The target was a glycosyltransferase family 9 protein from Spirosoma telluris.

Target sequence: MYYFVAGAGQDFRVWPADRFAEVARYLLETYPNQHIVLTGASNEMSYADAFLAYIPESERVLNLTGKLSIAELIYVLSKADVLIANETGIVHLAASTNTPTIVISQGKSLVRWHPYLPPLQGRIVHLYPEYIEQNRNNLSAIAPKFNPESLFPITIIEPDRAIRQLNVFLKRGVSFQ

Starting minibinder: SLAKLFRQQEKLLLSANYTPEEREYKLEAFVEGLEELVEEEVEAEDDLDEEEKEEKIKELRKEISKLAKELRKKLREQ

The predicted pose of the binder on its target:
């Protein structure tokens, strides 16, 4: 099982490393059989180092930043139980591999590129600023405010929301009443 | 190579019990993601100036568009 923190091509669109690390610590503590695979371009190595500094050393964490071809990345995604990423091209690849995905999103390009429609709805899940979340039933009306850029910093997305969605994907909802 | 990536994508799309609409949507997603990642790889190259990067991206986009058209046709014939 693999979970990874995607590097974005632009720093201002990247969820802070300590926030990805908070989710990673939760995963490692709560799901002892889960592994973490880091991916990203070679120019994102300093971000990977920052992330690794916030989590305990573990044999369940593998840093492949700068080491995967696109073909290898597609393979890794096809085997992953969940992807956690910023809004980058990796999310579209994960959609093509049907990989459960949590996207940390400012809402940039709302409606043009996301959220995904059936059959990918519920598979690729964008976590948006509260303003967008409150308007989920009327996204076309607010979309112009998010094209080409978002009104909100990426930091408005709190780690607890990603953790809740992670549990949805990994627990498979065994309910006992 | 891009052709190899498209052959791999074809195999993935045909190996699952997807509807034609699902295959088209997933192919569109694949194309978008591939274009973004390929462009990021080119932009990261230290050996190229900005004009060389633009030309390489243009060539790669043309090849991706051609391969996507060919794959879309194959999927519709299934």
């Amino acid at each position: 099982m693999y979970y990874f923190v995607a590097g974005a091509g632009q720093d201002f669109r990247v969820w802070p490393a300590d926030r990805f690390a908070e989710v990673a610590r939760y995963l490692l503590e709560t799901y002892p059989n889960q592994h973490i695979v880091l991916t990203g371009a070679s120019n994102e190595m300093s971000y990977a180092d920052a992330f690794l500094a916030y989590i305990p050393e573990s044999e369940r964490v593998l840093n492949l930043t700068g080491k995967l071809s696109i073909a290898e990345l597609i393979y890794v995604l096809s085997k992953a139980d969940v992807l956690i990423a910023n809004e980058t091209g990796i999310v579209h690849l994960a959609a093509s591999t049907n990989t459960p995905t949590i996207v940390i999103s400012q809402g940039k390009s709302l409606v043009r590129w996301h959220p995904y429609l059936p059959p990918l709805q519920g598979r690729i899940v964008h976590l948006y600023p509260e303003y967008i979340e409150q308007n989920r039933n009327n996204l076309s009306a607010i979309a112009p405010k998010f094209n080409p850029e978002s009104l909100f910093p990426i930091t408005i997305i709190e780690p607890d929301r990603a953790i809740r969605q992670l549990n949805v994907f990994l627990k498979r909802g065994v309910s006992f009443q | 190579s891009l052709a190899k990536l498209f052959r791999q994508q074809e195999k993935l799309l045909l190996s699952a019990n997807y509807t034609p609409e699902e295959r088209e949507y997933k192919l569109e997603a694949f194309v978008e993601g591939l274009e973004e990642l390929v462009e990021e790889e080119v932009e990261a190259e230290d050996d190229l100036d900005e004009e060389e990067k633009e030309e390489k991206i243009k060539e790669l986009r043309k090849e991706i568009s051609k391969l996507a058209k060919e794959l879309r046709k194959k999927l519709r014939e299934q």

All structures and outcomes here are computed predictions, untested by measurement.

## Trial 1: Two glutamines

The binder's second helix was altered by glycine 33 to glutamine and glutamate 40 to glutamine. Gly33 had grazed the target's Gly89, His92 and Leu93, while Glu40 had no steady partner. The predicted grip loosened drastically, leaving no reliable bound arrangement. Position 33 probably lacked room for a large side chain.

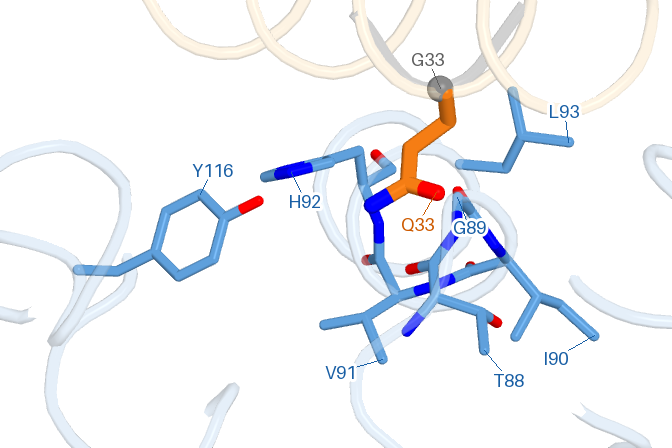
Glycine 33 to glutamine, overlaid on the earlier pose, with the old residue gray, the new orange, and target residues including Gly89, His92 and Leu93 blue. Dashes in these pictures mark polar contacts in a single prediction; some don't hold up in repeat predictions, and the text doesn't count them.

## Trial 2: Three rings

Leucine 5 to tryptophan, leucine 12 to tyrosine and glycine 33 to histidine came next. Leu5 had rested on the target's Ile70 and Ala71, and Leu12 had brushed its Ile74 and Thr97. Expected affinity fell steeply, again without a convincing pose. Crowding at position 33 could explain both trials, though neither isolated it.

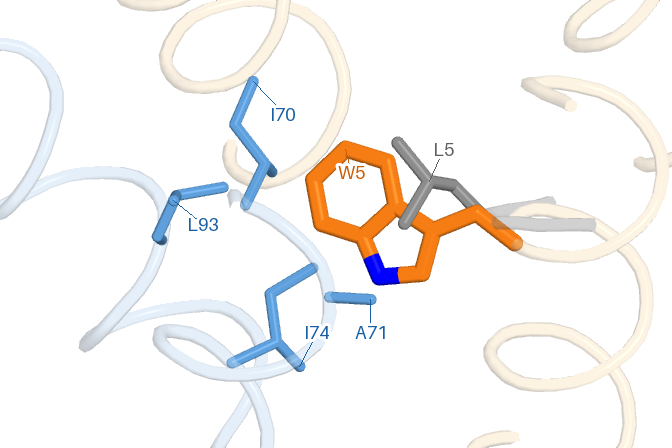
Leucine 5 to tryptophan, overlaid on the earlier pose beside target Ile70, Ala71 and Ile74.

## Trial 3: Early in helix 2

The replacements were glutamate 22 to leucine, lysine 26 to tryptophan and alanine 29 to serine. On the target, Glu22 had touched Pro119, Lys26 had hydrogen-bonded to Asn98 and the Ala95 backbone, and Ala29 had skimmed the surface around His92. Basically, the trio pushed predicted binding downward. Trp26 lay against target Ala95, Ser96 and Leu120, perhaps too little compensation for the lost hydrogen bonds and fainter Pro119 contact.

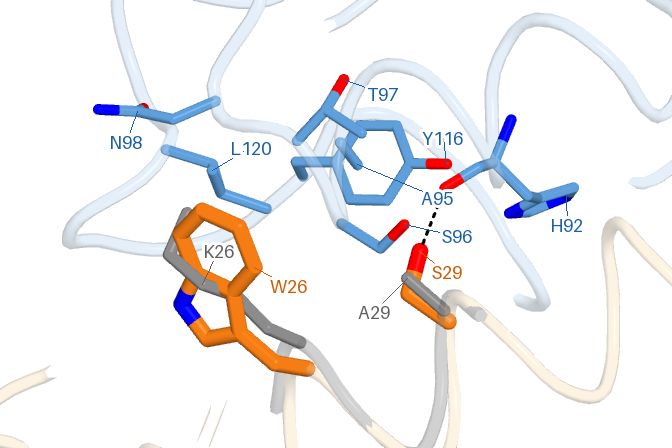
Lysine 26 to tryptophan and alanine 29 to serine, near target His92, Ala95, Ser96 and Leu120.

## Trial 4: Helix 1 and the loop

The binder received glutamine 8 to histidine, leucine 12 to arginine and tyrosine 18 to isoleucine. The old residues had only grazed the target, at Ala71, Ile74, Thr97 and Asn98. The modelled grip tightened, making this the incumbent, the design on which further trials were built. Arg12 settled against target Thr97, while the binder's Lys26 and Phe30 gained packing against target Asn98 and Ser96, respectively, suggesting a snugger overall fit.

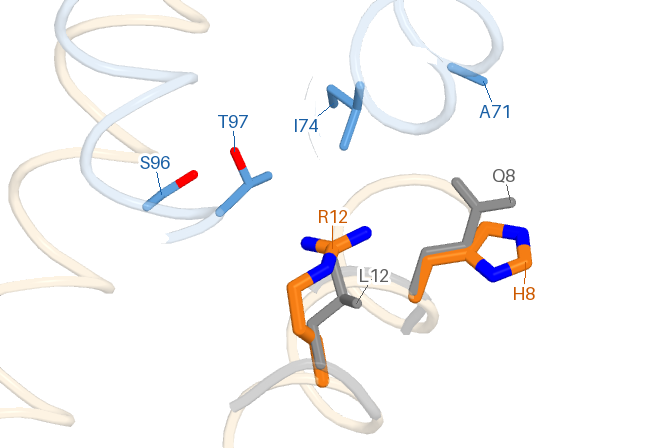
Leucine 12 to arginine and glutamine 8 to histidine, near target Ala71, Ile74, Ser96 and Thr97.

## Trial 5: Removing positive charges

This trial combined arginine 12 to isoleucine, isoleucine 18 to tyrosine and lysine 26 to leucine. Arg12 and Lys26 had covered target Ser96 through Asn98, while Ile18 had no steady contact. Expected affinity dropped below the incumbent's. Ile12 only brushed target Ser96, Tyr18 grazed Asn98, and Leu26 shifted to Leu120. That polar stretch may have been left less well covered.

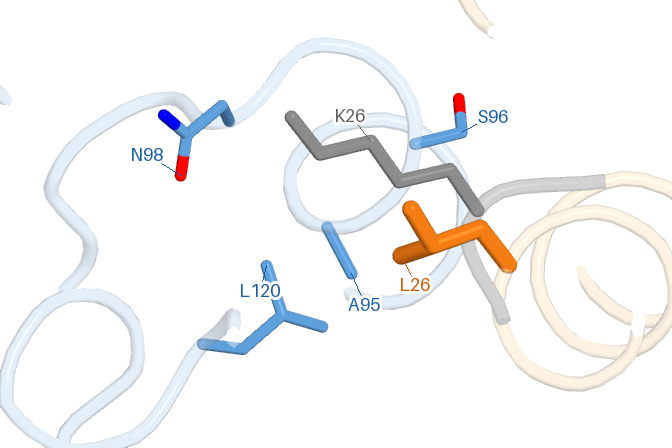
Lysine 26 to leucine, beside target Ser96, Asn98 and Leu120.

## Trial 6: A charge reversal and a ring

Lysine 26 to glutamate accompanied leucine 37 to tyrosine and glutamate 40 to alanine. On the target, Lys26 had touched Ser96 and Asn98, Leu37 had nestled among Ile70, Gly89 and Leu93, and Glu40 had grazed Ala8. The set pushed predicted binding far downward, and no dependable pose emerged. Tyrosine may have been too bulky for Leu37's hydrophobic niche, though the charge reversal could also have mattered.

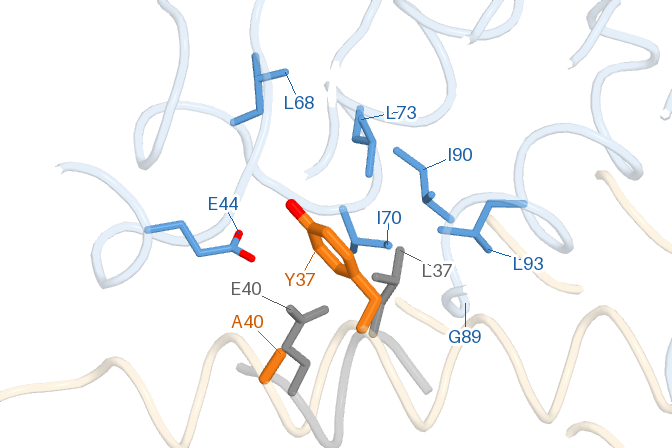
Leucine 37 to tyrosine and glutamate 40 to alanine, near target Ile70, Gly89 and Leu93.

## Trial 7: Two glutamates

The binder was altered by glutamate 22 to lysine and glutamate 36 to serine. Glu22 had leaned on target Pro119, and Glu36 had hydrogen-bonded to the target's Gly89 backbone. The computed grip loosened. Lys22 kept its contact, but Ser36 seemed too short for the hydrogen bond, and binder Lys26 lost its packing.

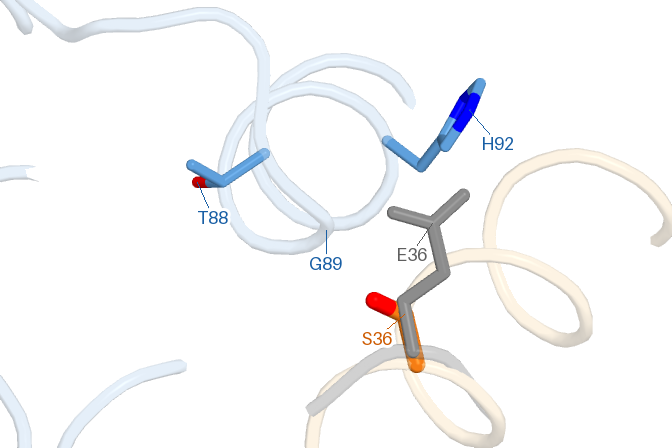
Glutamate 36 to serine, beside target Thr88, Gly89 and His92.

## Trial 8: Shorter side chains

Glutamate 28 to serine, glutamate 36 to aspartate and glutamate 41 to glycine trimmed residues that had met target Trp113 (faintly), Gly89 and Ile70, respectively. Expected affinity declined. Asp36 stayed against Gly89 without the hydrogen bond, and Gly41 lost Ile70. Shorter reach and glycine's tendency to destabilize helices were both plausible causes.

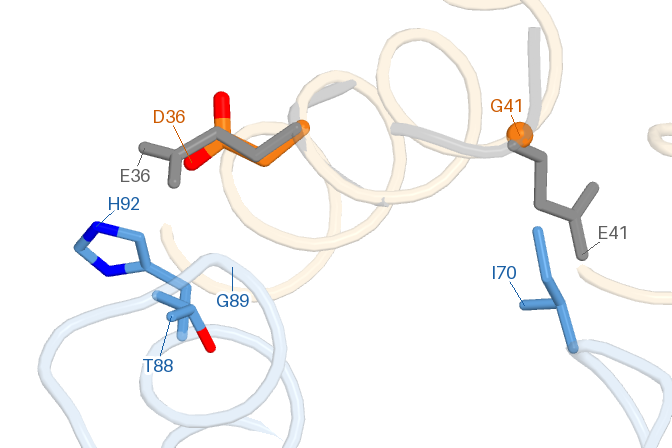
Glutamate 36 to aspartate and glutamate 41 to glycine, near target Ile70 and Gly89.

## Trial 9: Two leucines and a threonine

Next came alanine 29 to leucine, glutamate 36 to leucine and glutamate 40 to threonine, at sites facing target His92, Gly89 and Ala8, respectively. Basically, predicted binding went nowhere, and the incumbent stayed. Leu29 reached target Tyr116, and Leu36 still rested on Gly89. Added nonpolar contact may have offset the missing hydrogen bond.

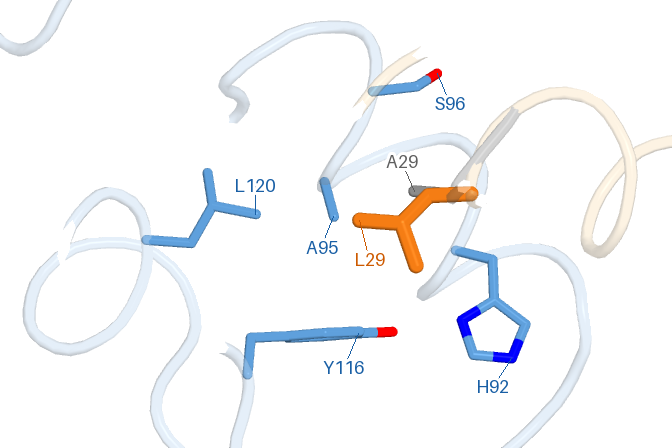
Alanine 29 to leucine, near target His92, Ser96 and Tyr116.

## Trial 10: Reshaping hydrophobic residues

The binder took phenylalanine 30 to methionine and leucine 34 to phenylalanine. Phe30 had pressed against target Leu93 and Ser96, and Leu34 against Ile70. The modelled grip weakened severely, with no trustworthy pose. Both sites remained hydrophobic, so shape was the likelier problem.

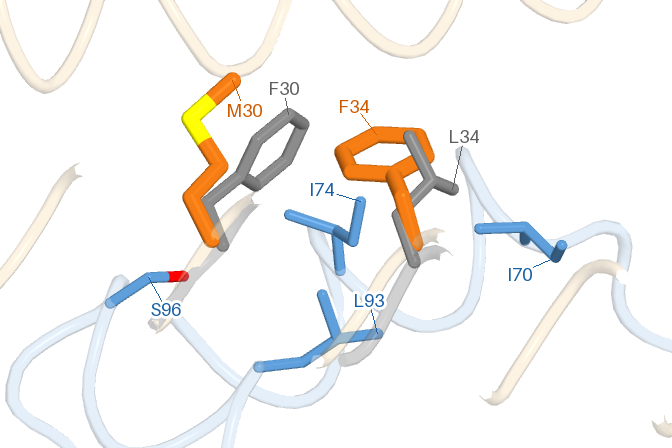
Phenylalanine 30 to methionine and leucine 34 to phenylalanine, overlaid on the earlier pose near target Ile70 and Leu93.

## Trial 11: Charged to nonpolar

Lysine 26 to leucine was paired with glutamate 32 to isoleucine. Lys26 had contacted target Ser96 and Asn98, and Glu32 target His92 and Trp113. The pair was expected to lower affinity. Ile32 kept both partners, whereas Leu26 traded its two for target Leu120, apparently a poor exchange in this setting.

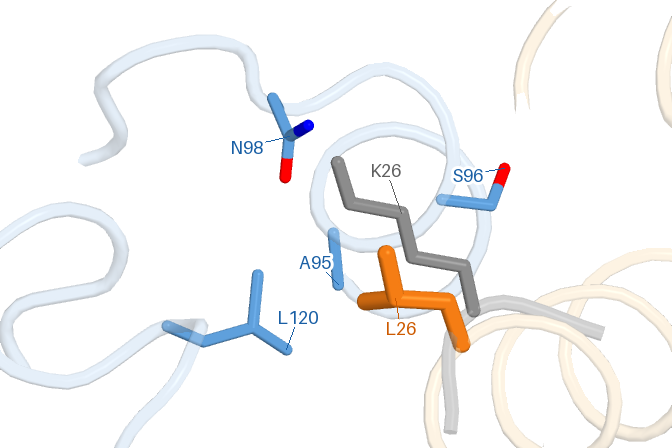
Lysine 26 to leucine, with target Ala95, Ser96, Asn98 and Leu120.

## Trial 12: The same pair with glutamine

Lysine 26 to leucine and glutamate 32 to isoleucine returned, joined by alanine 29 to glutamine. Ala29 had only skimmed target His92, Leu93, Ala95, Ser96 and Tyr116. The combination pushed predicted binding far upward and became the incumbent.

Gln29 hydrogen-bonded to target His92 and fitted against Ala95 and Ser96, while Leu26 met target Pro119 and Leu120. Only Gln29 distinguished this design from trial 11, so it earned the credit in this background. It probably filled space that alanine left empty while giving the histidine a polar partner.

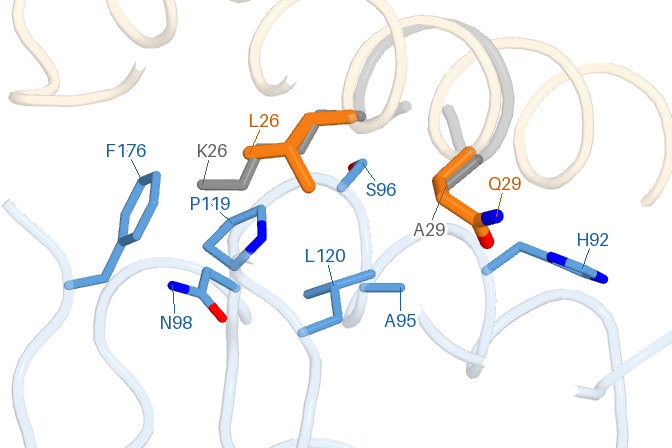
Lysine 26 to leucine and alanine 29 to glutamine, near target His92, Ser96, Pro119 and Leu120.

## Trial 13: One site on each of two helices

The binder was altered by arginine 12 to isoleucine and phenylalanine 30 to leucine. Arg12 had touched target Thr97, and Phe30 target Ile74 and Ser96. The predicted grip loosened greatly. Ile12 found no steady partner, Leu30 kept only Ser96, and the incumbent's salt bridge from Glu36 to target Arg112 vanished. As in trial 5, losing arginine's reach may have hurt.

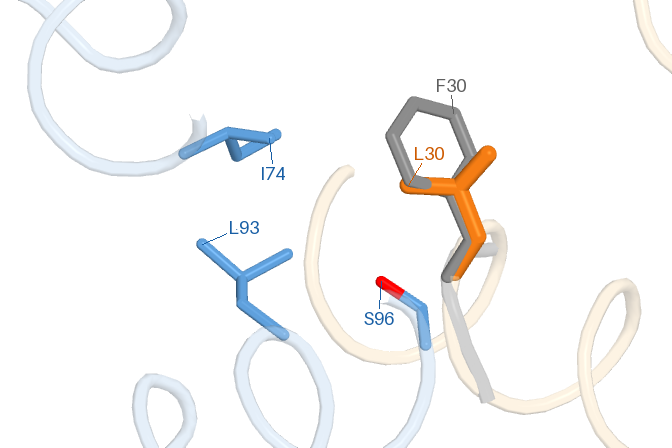
Phenylalanine 30 to leucine, beside target Ile74, Leu93 and Ser96.

## Trial 14: The loop and helix 2

Isoleucine 18 to leucine, glutamate 22 to proline and leucine 34 to phenylalanine came together. On the target, Ile18 had touched Phe176, Glu22 both Pro118 and Pro119, and Leu34 Ile70. Expected affinity fell sharply. The Phe176 and Pro118 contacts disappeared, as did the Arg112 salt bridge. Phe34 kept Ile70, but its presence here and in trial 10 suggested an awkward fit. Proline may also have disturbed the helix.

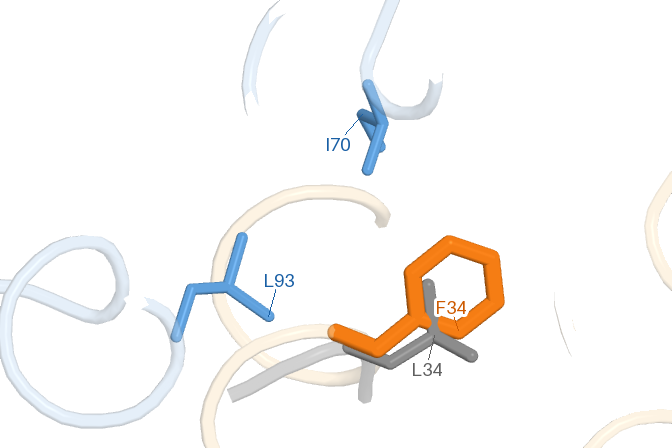
Leucine 34 to phenylalanine, beside target Ile70 and Leu93.

## Trial 15: A leucine and an amide

Phenylalanine 30 to leucine reappeared with glutamate 41 to glutamine. Phe30 had rested on target Ile74 and Ser96, and Glu41 on target Ile70. The pair pushed computed binding upward, giving a new incumbent. Leu30 retained Ser96 and Gln41 retained Ile70, while binder Leu5 reached Ile74 and Arg12 took over a hydrogen bond to the Ser96 backbone from binder Gln9.

A neutral amide may have suited nonpolar Ile70 better than a charge did. The result also made Ile12 the likelier culprit in trial 13.

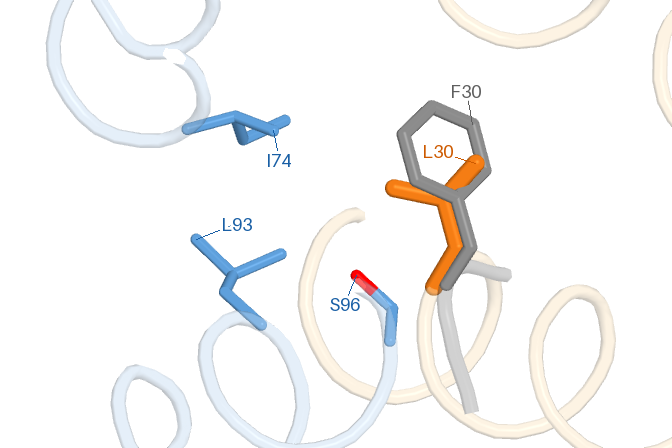
Phenylalanine 30 to leucine, with target Ile74, Leu93 and Ser96.

## Trial 16: Rearranging aromatics

The binder received leucine 5 to phenylalanine, tyrosine 25 to histidine and glutamine 29 to phenylalanine. On the target, Leu5 had covered Ile70, Ala71 and Ile74, Tyr25 had lain along Leu117, Pro118 and Leu120, and Gln29 had bonded to His92. The modelled grip loosened dramatically. Phe5 lost Ile70, and His25 kept only Leu117. Phe29 spread across more of the target but could not form the hydrogen bond, hinting that extra contact was no substitute for matched chemistry.

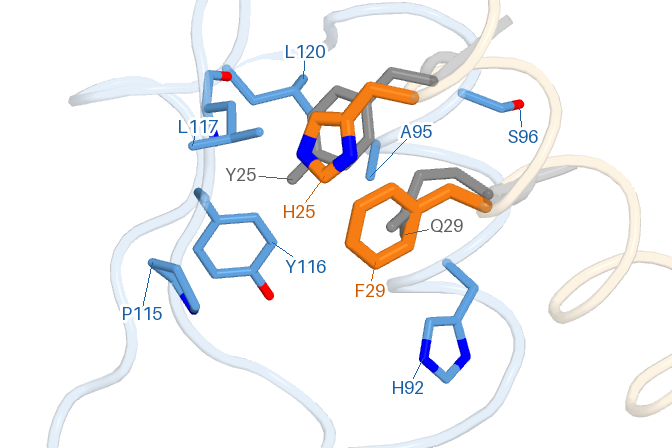
Glutamine 29 to phenylalanine and tyrosine 25 to histidine, near target His92, Tyr116, Leu117 and Leu120.

## Trial 17: Across three helices

The replacements were glutamine 9 to alanine, glutamate 36 to methionine and lysine 56 to arginine. Gln9 had grazed target Ile74, Glu36 had bonded to target Gly89 and Arg112, and Lys56 had no steady contact. Expected affinity was left about intact, so the incumbent stayed. Met36 rested on Gly89 without either polar bond, and binder Arg12 lost its hydrogen bond. New packing between Gln29 and target Leu120 may have compensated.

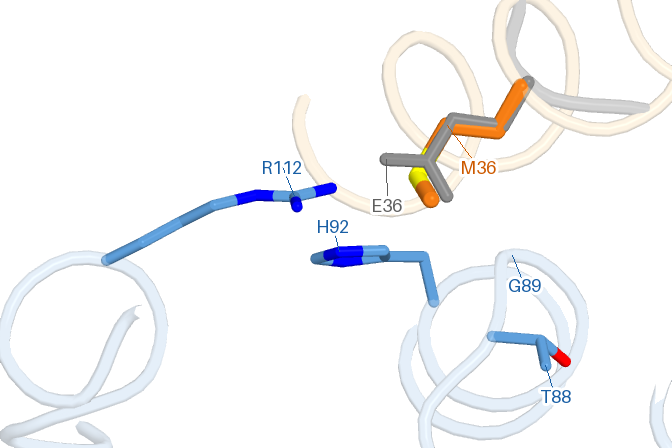
Glutamate 36 to methionine, near target Gly89, His92 and Arg112.

## What this target wanted

The best design came from trial 15 and was predicted to bind far better than the start. It carried His8, Arg12 and Ile18 from trial 4, Leu26, Gln29 and Ile32 from trial 12, and its own Leu30 and Gln41.

Final sequence: SLAKLFRHQEKRLLSANITPEEREYLLEQLVIGLEELVEEQVEAEDDLDEEEKEEKIKELRKEISKLAKELRKKLREQ

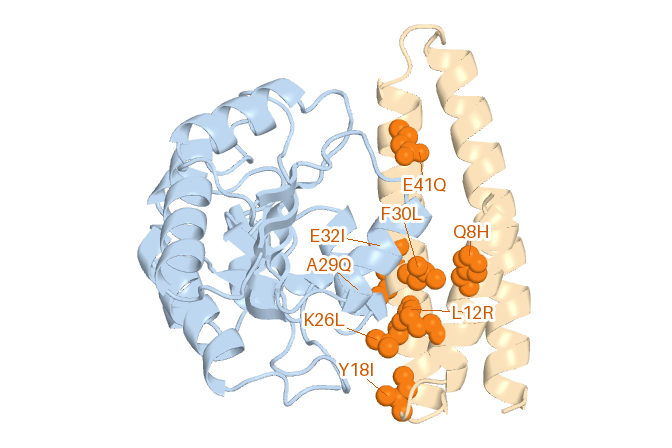
The final complex, with the target pale blue, the binder pale orange and side chains that differ from the start as orange spheres.

The predictions favored a second helix that mixed nonpolar packing with well-placed hydrogen bonds. The clearest preference was glutamine at binder position 29, facing target His92, with Leu26 and Ile32 paying off only in its company. They also favored a long, polar Arg12 by target Ser96 and Thr97, and Tyr25 and Glu22 along the target's Leu117 to Leu120 loop. Leucines at 5, 30, 34 and 37, with a neutral Gln41, covered the target surface around Ile70, Leu93 and Ser96. Against target Gly89, position 36 accepted glutamate, leucine or methionine.

The predictions argued against enlarging the binder's Gly33, placing aromatic rings at 5, 34 or 37, using isoleucine at 12, or shortening 36 to serine or aspartate, although each of these was tried only alongside other replacements.